# Antibody Fv mutants against archaeal ribosomal protein L38e

A tyrosine stood out at one edge of a site otherwise rich in lysine and arginine. The site lay on the target, archaeal 50S ribosomal protein L38e, and spanned several strands, an adjoining loop and both ends of the chain. The binder was an antibody Fv.

Target sequence: MPREIFSTEEFLKLAENAYHCRVKRTKDTVKLKLRTKKILYTYKTDPSAAEQLIKQINCDIIEL

Starting Fv: VH: QVQLQESGPGLVKPSETLSLTCTVSGGFDTKGYILYTWIRQSPGKGLEWIGHISTGGDTDYNPSLKSRLTISIDTSKTQFSLKLSSVTAADTAIYYCVRTDDATMPVIWGQGTMVTVSS VL: DIQMTQSPSSLSASVGDRVTITCQASQDIDDNLNWYQQKPGKAPKLLIYDADTLQTGVPSRFSGSGSGTDFTFTISSLQPEDIATYFCQHGYDVPYAFGGGTKVEIK

Co-folded model of the target and the binder:
Amino acid sequence: MPREIFSTEEFLKLAENAYHCRVKRTKDTVKLKLRTKKILYTYKTDPSAAEQLIKQINCDIIEL
Amino acid sequence: QVQLQESGPGLVKPSETLSLTCTVSGGFDTKGYILYTWIRQSPGKGLEWIGHISTGGDTDYNPSLKSRLTISIDTSKTQFSLKLSSVTAADTAIYYCVRTDDATMPVIWGQGTMVTVSS
Amino acid sequence: DIQMTQSPSSLSASVGDRVTITCQASQDIDDNLNWYQQKPGKAPKLLIYDADTLQTGVPSRFSGSGSGTDFTFTISSLQPEDIATYFCQHGYDVPYAFGGGTKVEIK
Repeated sequence: MPREIFSTEEFLKLAENAYHCRVKRTKDTVKLKLRTKKILYTYKTDPSAAEQLIKQINCDIIEL
Repeated sequence: QVQLQESGPGLVKPSETLSLTCTVSGGFDTKGYILYTWIRQSPGKGLEWIGHISTGGDTDYNPSLKSRLTISIDTSKTQFSLKLSSVTAADTAIYYCVRTDDATMPVIWGQGTMVTVSS
Repeated sequence: DIQMTQSPSSLSASVGDRVTITCQASQDIDDNLNWYQQKPGKAPKLLIYDADTLQTGVPSRFSGSGSGTDFTFTISSLQPEDIATYFCQHGYDVPYAFGGGTKVEIK
């Protein structure tokens, strides 16, 4: 079930238990989608913030 | 190489129980977000999601069918099944078994099996 | 429950034409919208997921767009092998639901 998250702190905490993070890039926005057991969490951010978050997480990265 | 194949009777009498099995060649993917799903297709209602089960046994059912519906999984046989009780002509459809995640990829469909409810 | 309203129910077009199919969700589903192609006697085949992402191996003449409630599927140049019925499907929350389908024919 999709859920939107709104903070980097929450994103990093949820990423600890994610199977993977899907990265969907649009013009000005990057969607980072964390696949956990029951919930797909979506965090929307700017490209530079997204690159920093990707470097901090340990799960597999899937570029869409 | 994962393949899904539906099996079961093609003809079921009204008021009886429709029972189908899906055999998952290549085995179950046991990640919790992978769902083993039943979908049906009829001329009257088109494609209709019936419900799904995880390898841990967690289910969700379409509310329109929930009172008559059981989906089960047998991990030792790599099979999951559908039972729909008290069938009527409205349950005549092609039934597909499908491996899905919660809302996205990968999606693997069986070839479908026709079930007719008739006297 | 989320309903998907798909239009048109059928269309007829010439080879090379641009074909557009729409789906409207009864509530905001972000980009959680898939497009399937179904040829007679076959199971549906996923073409597009997450509203606009092409499945591997799908020709580039197929595309999707939209977010929220309004979604569009486009075949940029219709080919004879594209005769099929096309369905949208949301994966936002259970129960999942399909659009009513669009039958595409060559005139």

All structures and effects were computed, with each effect resting on how a modelled interface was rated and none on experiment. Residues were numbered sequentially along each chain rather than by an antibody scheme. Binder residues are labelled heavy or light, and each mutant was made from and compared with the current lead.

At the start, the heavy chain met target Met1, Tyr19, His20, Arg22 and Arg35. Light-chain aspartates faced target Lys24, Lys31, Lys33 and Lys44, while CDR-L3 lay against the target's N-terminus.

Mutant 1. Light D31P replaced a CDR-L1 aspartate that formed salt bridges with target Lys24, Lys31 and Lys33. The result was a large predicted loss, and the starting design was kept. The mutant could not be placed reliably on the target. Proline removed the negative charge from a cluster of lysines, the likely cause, although its rigid ring may also have distorted the loop.

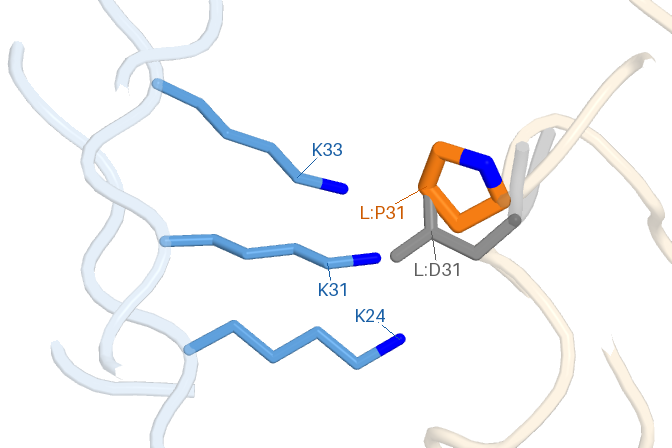
Light D31P, laid onto the earlier design's pose beside target Lys24, Lys31 and Lys33, with the old side chain gray, the new one orange and target residues blue. Here and below, any dashes link polar atoms that lie close in one sampled model; the description keeps to bonds found in a majority of the models.

Mutant 2. Heavy G56D added a side chain in CDR-H2, where glycine had made no lasting contact with the target. It gave a predicted gain and became the current lead. The new aspartate paired with target Lys37, and light Asp50 picked up a salt bridge to target Arg22. The carboxylate probably helped by reaching a basic loop that glycine could not engage.

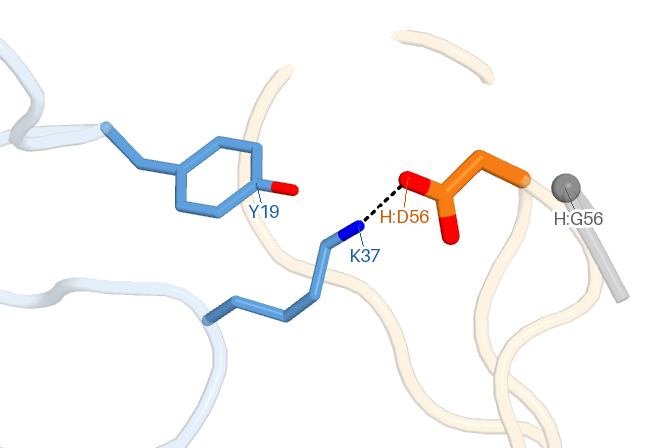
Heavy G56D with target Tyr19 and Lys37, the old binder laid onto the new pose.

Mutant 3. Heavy V107T altered a CDR-H3 valine that had no consistent partner on the target. The prediction was essentially unchanged, and valine was retained. Threonine likewise stayed clear of the target, so an exchange between side chains of similar shape apparently mattered little here.

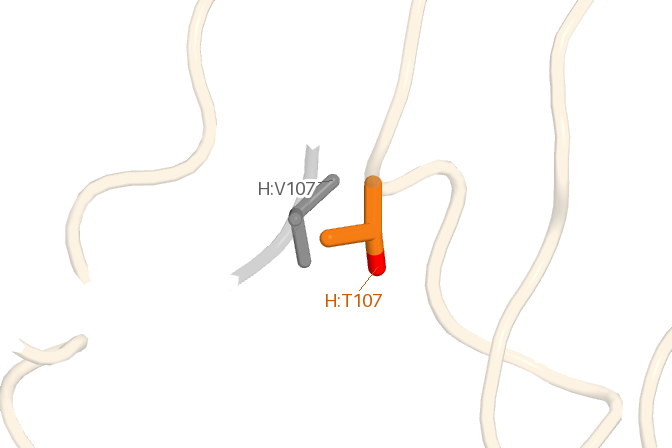
Heavy V107T, with no target residue near enough to be drawn.

Mutant 4. Light T53I/G91N changed a CDR-L2 threonine that grazed target Lys24 and a CDR-L3 glycine without a regular contact. A predicted gain followed, and both mutations were carried forward. Light Ile53 rested against target Lys24, whereas light Asn91 found no stable partner. The hydrocarbon stem of lysine offers a surface for nonpolar packing, which may account for the gain, but neither mutation was tested alone.

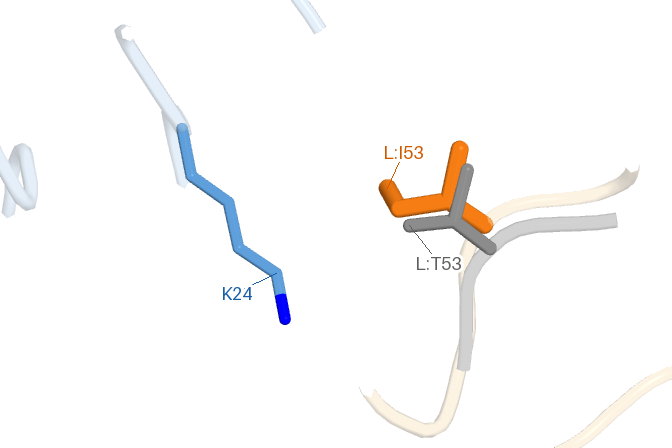
Light T53I beside target Lys24.

Mutant 5. Light D30N converted to an amide the CDR-L1 aspartate that bridged target Lys31 and Lys44. This small change produced a large predicted loss and was dropped. Asparagine hydrogen-bonded to target Lys31 and touched Thr42, but the salt bridges were gone. Elsewhere, light Asp28 came near the like charge of target Glu4, and heavy Asp56 lost its pairing with target Lys37. Because asparagine nearly matches aspartate in shape, the position appeared to need the charge itself.

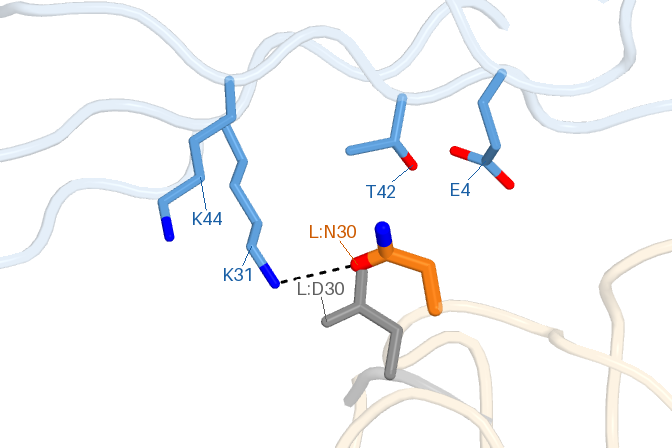
Light D30N with target Glu4, Lys31, Thr42 and Lys44.

Mutant 6. Heavy D102L was combined with light D30N. In the current lead, heavy Asp102 of CDR-H3 hydrogen-bonded to target His20 and formed salt bridges with Arg22 and Arg35, while light Asp30 paired with target Lys31 and Lys44. The predicted loss was large, and neither mutation was kept. Leucine merely lay against target Arg35, and asparagine hydrogen-bonded to target Glu4 and Lys31. Both chains had given up ionic contacts, but light D30N had caused a large loss alone, so the cost of the leucine was unresolved.

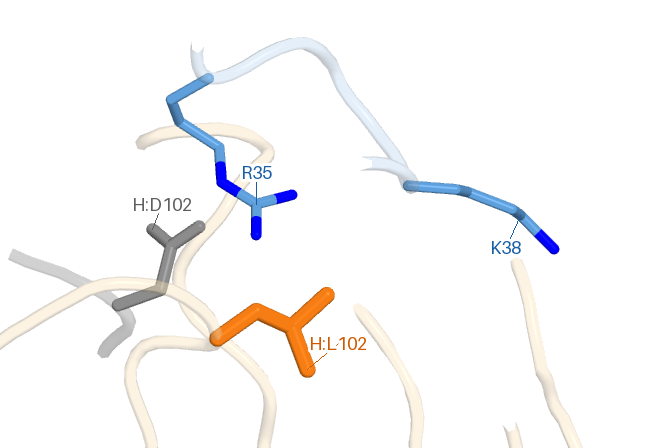
Heavy D102L with target Arg35 and Lys38, the old binder laid onto the new pose.

Mutant 7. Heavy Y33M/D102N again replaced heavy Asp102, the partner of target His20, Arg22 and Arg35. It also removed a CDR-H1 tyrosine that nestled against target Tyr19, Arg35 and Lys37 and hydrogen-bonded to the Lys37 backbone. The pair was set aside after a large predicted loss. The pose shifted, leaving methionine against only target Tyr19 and asparagine against His20, and heavy Asp56 lost its salt bridge. Removal of the ring, the charge or both may have loosened the heavy chain's hold around target Arg35.

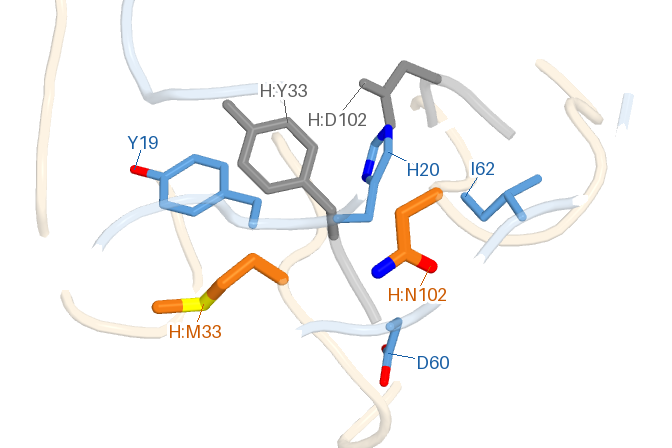
Heavy Y33M/D102N with target Tyr19, His20, Asp60 and Ile62, the old binder laid onto the new pose.

Mutant 8. Light D30Y/Y92F replaced the aspartate facing target Lys31 and Lys44, along with a CDR-L3 tyrosine resting on target Pro2. The combination incurred a large predicted loss and went no further. Light Tyr30 only brushed target Glu4, while light Phe92 still covered target Pro2 and also reached Met1. Given mutant 5, the missing charge at light position 30 was the likelier cause.

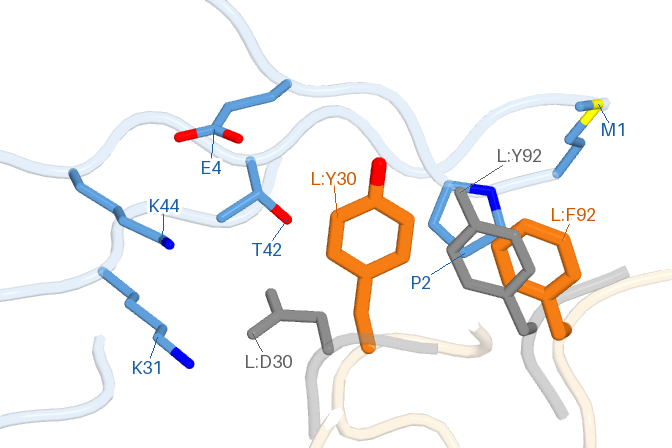
Light D30Y/Y92F with target Met1, Pro2, Glu4, Lys31, Thr42 and Lys44.

Mutant 9. Light D50I removed a CDR-L2 aspartate with salt bridges to target Arg22 and Lys33 and a backbone hydrogen bond to Lys24. Neither a gain nor a loss was predicted, and the current lead stood. Isoleucine kept the backbone bond and settled against target Lys24 and Leu64, while light Ile53 lost contact with Lys24. Nonpolar packing may have offset the lost ionic contacts, suggesting that not every salt bridge on this surface was essential.

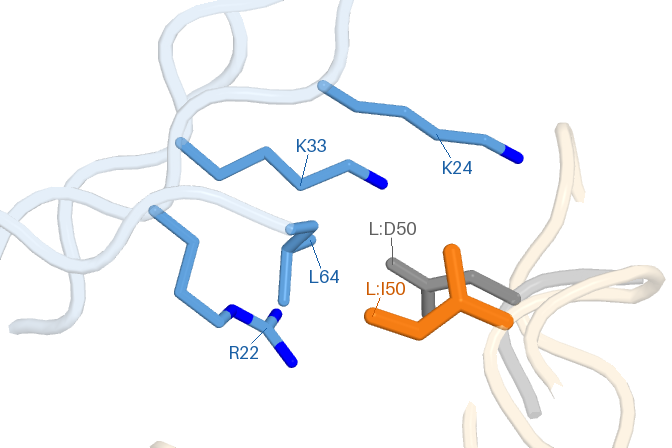
Light D50I with target Arg22, Lys24, Lys33 and Leu64.

Mutant 10. Light D31L/D50W put hydrophobic residues in place of the aspartate bridging target Lys24, Lys31 and Lys33 and the one bridging Arg22 and Lys33. A large predicted loss ruled the pair out. No dependable binding pose emerged. Since light position 50 had tolerated isoleucine and position 31 had not tolerated proline, the loss of light Asp31 was the stronger suspect, although the bulk of tryptophan could have contributed.

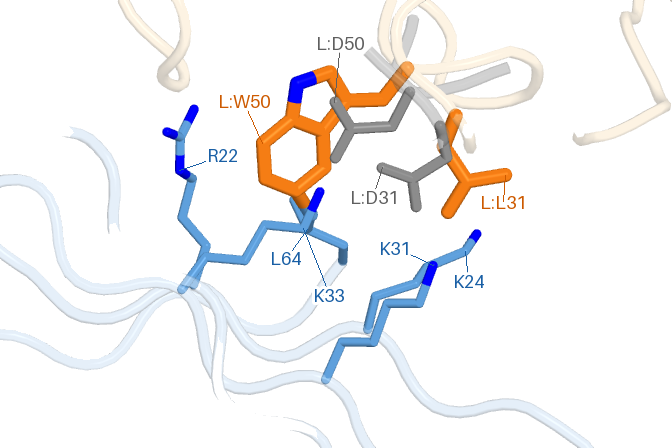
Light D31L/D50W with target Arg22, Lys24, Lys31, Lys33 and Leu64.

Mutant 11. Heavy G32K/P106R replaced a CDR-H1 glycine that skimmed target Tyr19 and a CDR-H3 proline with no persistent contact. Together they yielded a predicted gain, and both entered the current lead. The lysine still only skimmed target Tyr19, and the arginine did not engage the target. Heavy Asp56 traded its salt bridge for packing against target Lys37 and a hydrogen bond to Tyr19. Heavy Asp58 reached target Lys38, and heavy Asp102 lost its salt bridge to target Arg22. The new side chains' contacts did not explain the gain, which may have come indirectly through loop shape.

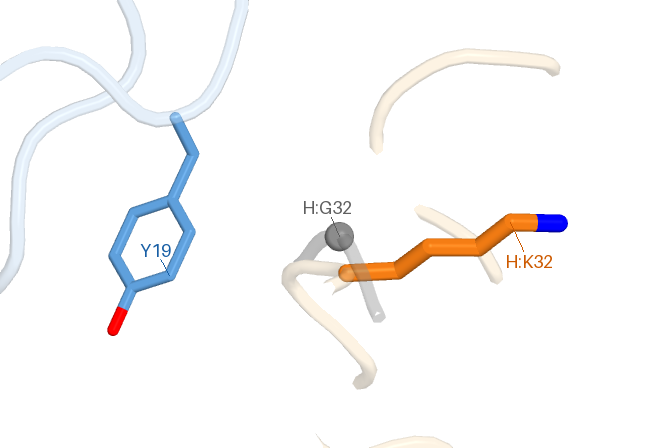
Heavy G32K beside target Tyr19.

Mutant 12. Heavy Y33F was paired with light D50T. The tyrosine had contacted target Tyr19, Arg35 and Lys37, including the Lys37 backbone, and the aspartate had engaged target Arg22, Lys24 and Lys33. The mutant was predicted to be about level with the current lead and was not adopted. Phenylalanine preserved the ring's packing without the hydrogen bond, and heavy Asp56 regained its salt bridge. Threonine kept the backbone bond to target Lys24 and leaned on that residue. Both the hydroxyl at heavy position 33 and the charge at light position 50 seemed dispensable.

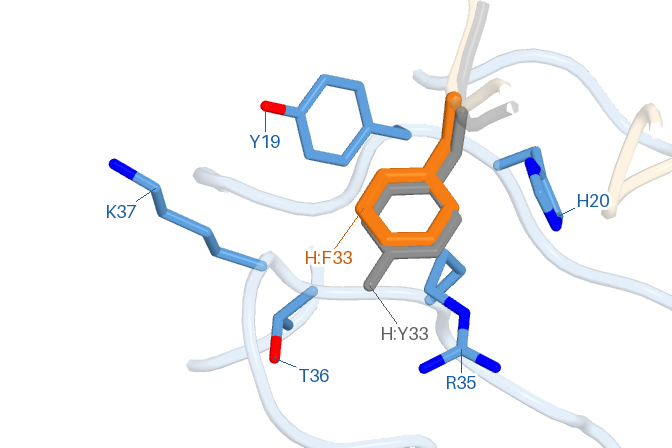
Heavy Y33F with target Tyr19, His20, Arg35, Thr36 and Lys37.

Mutant 13. Heavy Y33N substituted a small polar residue for the ring lying against target Tyr19, Arg35 and Lys37. It brought a large predicted loss, so tyrosine stayed. Asparagine made only glancing contact with target His20, and heavy Asp56 and Asp58 lost their contacts with target Tyr19, Lys37 and Lys38. Read alongside the methionine and phenylalanine mutants, this suggested that a broad aromatic face was needed and also helped to seat CDR-H2.

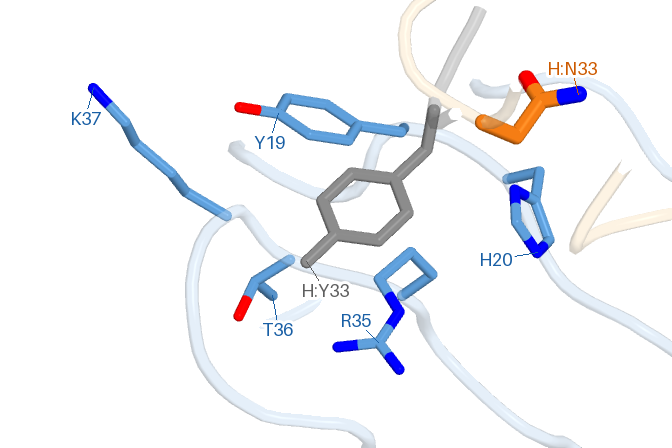
Heavy Y33N with target Tyr19, His20, Arg35, Thr36 and Lys37.

Mutant 14. Heavy K32Y with light D31Y replaced the lysine at the edge of target Tyr19 and the aspartate among target Lys24, Lys31 and Lys33. The outcome was a large predicted loss, and the current lead was unchanged. Heavy Tyr32 scarcely reached target Asp60. Light Tyr31 lay against the same lysines as before but could not balance their charge. That deficit was shared by every replacement of light Asp31 and was the probable cause, though the heavy-chain mutation could not be excluded.

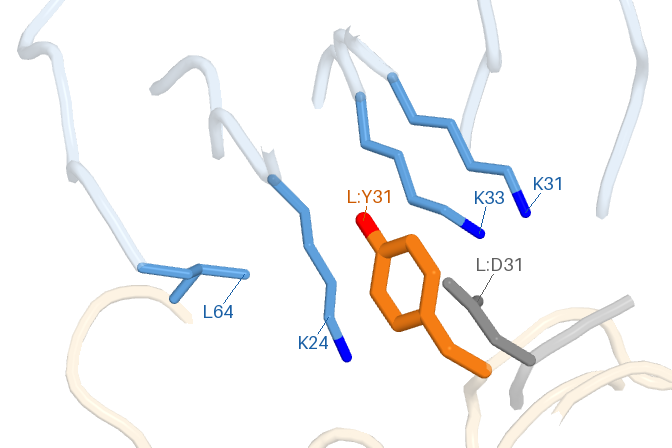
Light D31Y with target Lys24, Lys31, Lys33 and Leu64.

Mutant 15. Heavy K32Y/A103D changed the same lysine near target Tyr19, plus a CDR-H3 alanine that fitted against target His20 and Ile62 and made a backbone hydrogen bond to Arg22. The predictions showed a large loss, and both mutations were discarded. Tyrosine contacted target Tyr19 and Lys37. Aspartate formed a salt bridge with target Arg22 but gave up the alanine's contacts, and heavy Asp102 lost its hydrogen bond to target His20. A carboxylate may have been too large and polar for this spot, although the tyrosine, never tested alone, could also have been responsible.

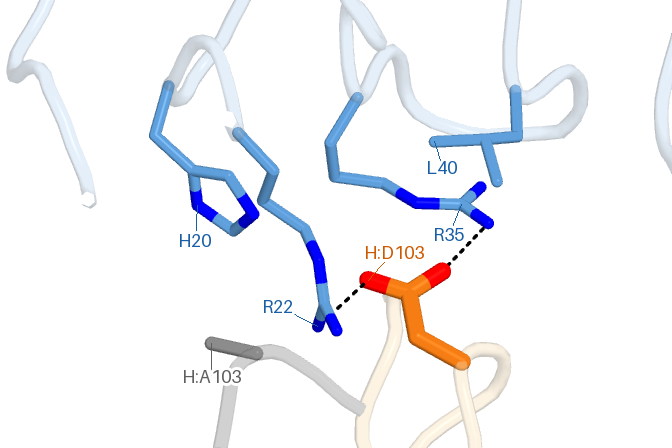
Heavy A103D with target His20, Arg22, Arg35 and Leu40, the old binder laid onto the new pose.

Mutant 16. Light Y49F removed the hydroxyl from a framework tyrosine in marginal contact with target Arg22 and Leu64. No appreciable change was predicted, and tyrosine was retained. Phenylalanine rested on target Leu64, while heavy Ala103 lost its backbone bond to target Arg22. The hydroxyl apparently contributed little at this edge of the interface.

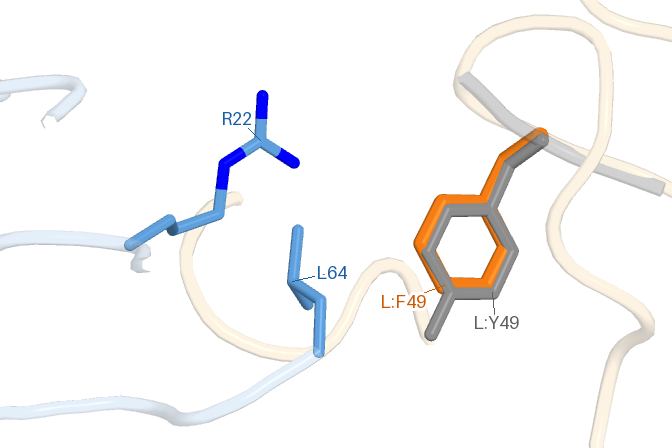
Light Y49F with target Arg22 and Leu64.

Mutant 17. Light N32Y enlarged a CDR-L1 asparagine that only just reached target Lys33 and Leu40. With a predicted gain, it became the current lead. The ring fitted against target Pro2, Lys33 and Leu40, and light Tyr92 and Asp93 gained contact with target Met1. Some contacts lapsed, including the hydrogen bond from heavy Tyr33 to target Lys37. Tyrosine probably filled a partly nonpolar space that asparagine had left open, while sparing the neighboring aspartates.

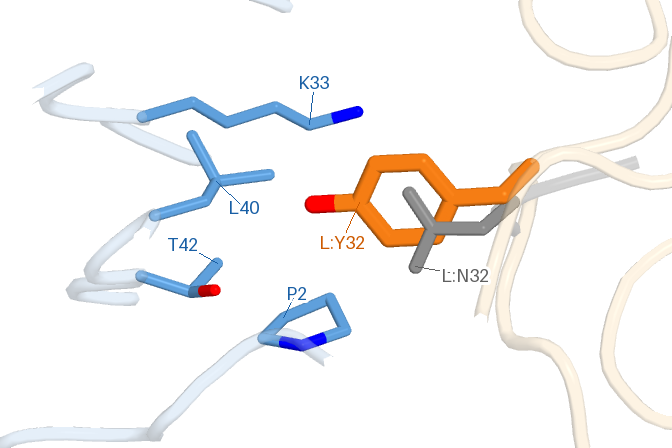
Light N32Y with target Pro2, Lys33, Leu40 and Thr42.

Mutant 18. Light Y32L/Y92R replaced the ring against target Pro2, Lys33 and Leu40 and the ring covering Met1 and Pro2. A predicted loss resulted, and both tyrosines were kept. Leucine contacted only target Leu40, and arginine sat close to the like charge of target Arg3. Light Asp93 also lost its packing against target Met1. Reduced cover of the N-terminus and charge repulsion were both plausible causes, and they could not be separated.

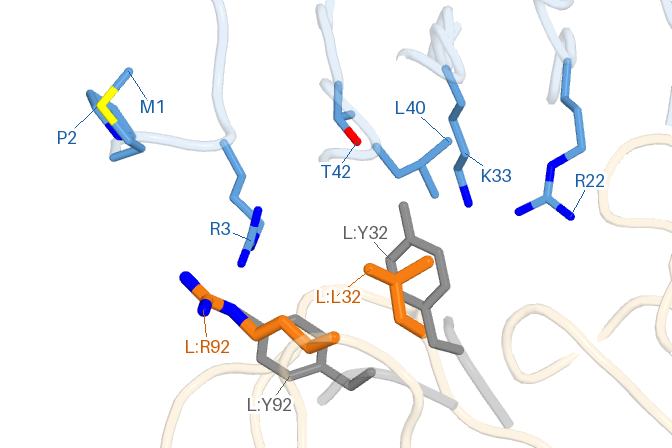
Light Y32L/Y92R with target Met1, Pro2, Arg3, Arg22, Lys33, Leu40 and Thr42.

The best design overall was mutant 17, which carried heavy G32K/G56D/P106R and light N32Y/T53I/G91N. It showed a large predicted gain over the start, and its interface was modelled with confidence.

Final Fv: VH: QVQLQESGPGLVKPSETLSLTCTVSGGFDTKKYILYTWIRQSPGKGLEWIGHISTDGDTDYNPSLKSRLTISIDTSKTQFSLKLSSVTAADTAIYYCVRTDDATMRVIWGQGTMVTVSS VL: DIQMTQSPSSLSASVGDRVTITCQASQDIDDYLNWYQQKPGKAPKLLIYDADILQTGVPSRFSGSGSGTDFTFTISSLQPEDIATYFCQHNYDVPYAFGGGTKVEIK

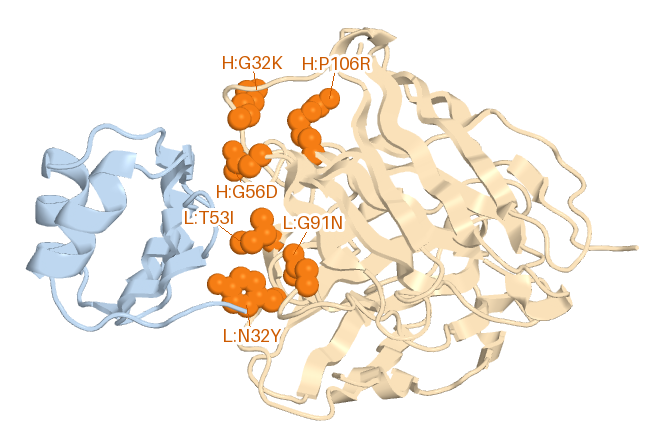
The whole final complex, with the target pale blue, the binder pale orange and the side chains that differ from the start as orange spheres.

The predictions favored a binder that met this basic surface with precisely placed carboxylates and aromatic rings. Light Asp30 and Asp31 served the cluster of target Lys24, Lys31, Lys33 and Lys44, and every mutant lacking either showed a large predicted loss. Aspartate was also favored over glycine at heavy position 56, beside target Tyr19 and Lys37. Heavy Asp102, against target His20 and Arg35, appeared worth keeping, although it was never changed alone. Rings were preferred at heavy position 33, where tyrosine or phenylalanine covered target Tyr19 and Arg35, and at light position 32, where tyrosine covered target Pro2, Lys33 and Leu40. More tentatively, light position 92 suited an aromatic residue over the target's N-terminus, and heavy position 103 a small nonpolar one. Light position 50 tolerated isoleucine or threonine.

The main changes to avoid, by these predictions, were neutralizing light Asp30 or Asp31 and removing the ring at heavy position 33. Placing a positive charge near target Arg3, or trading a close nonpolar fit for an extra salt bridge, also accompanied predicted losses, though only in paired mutations.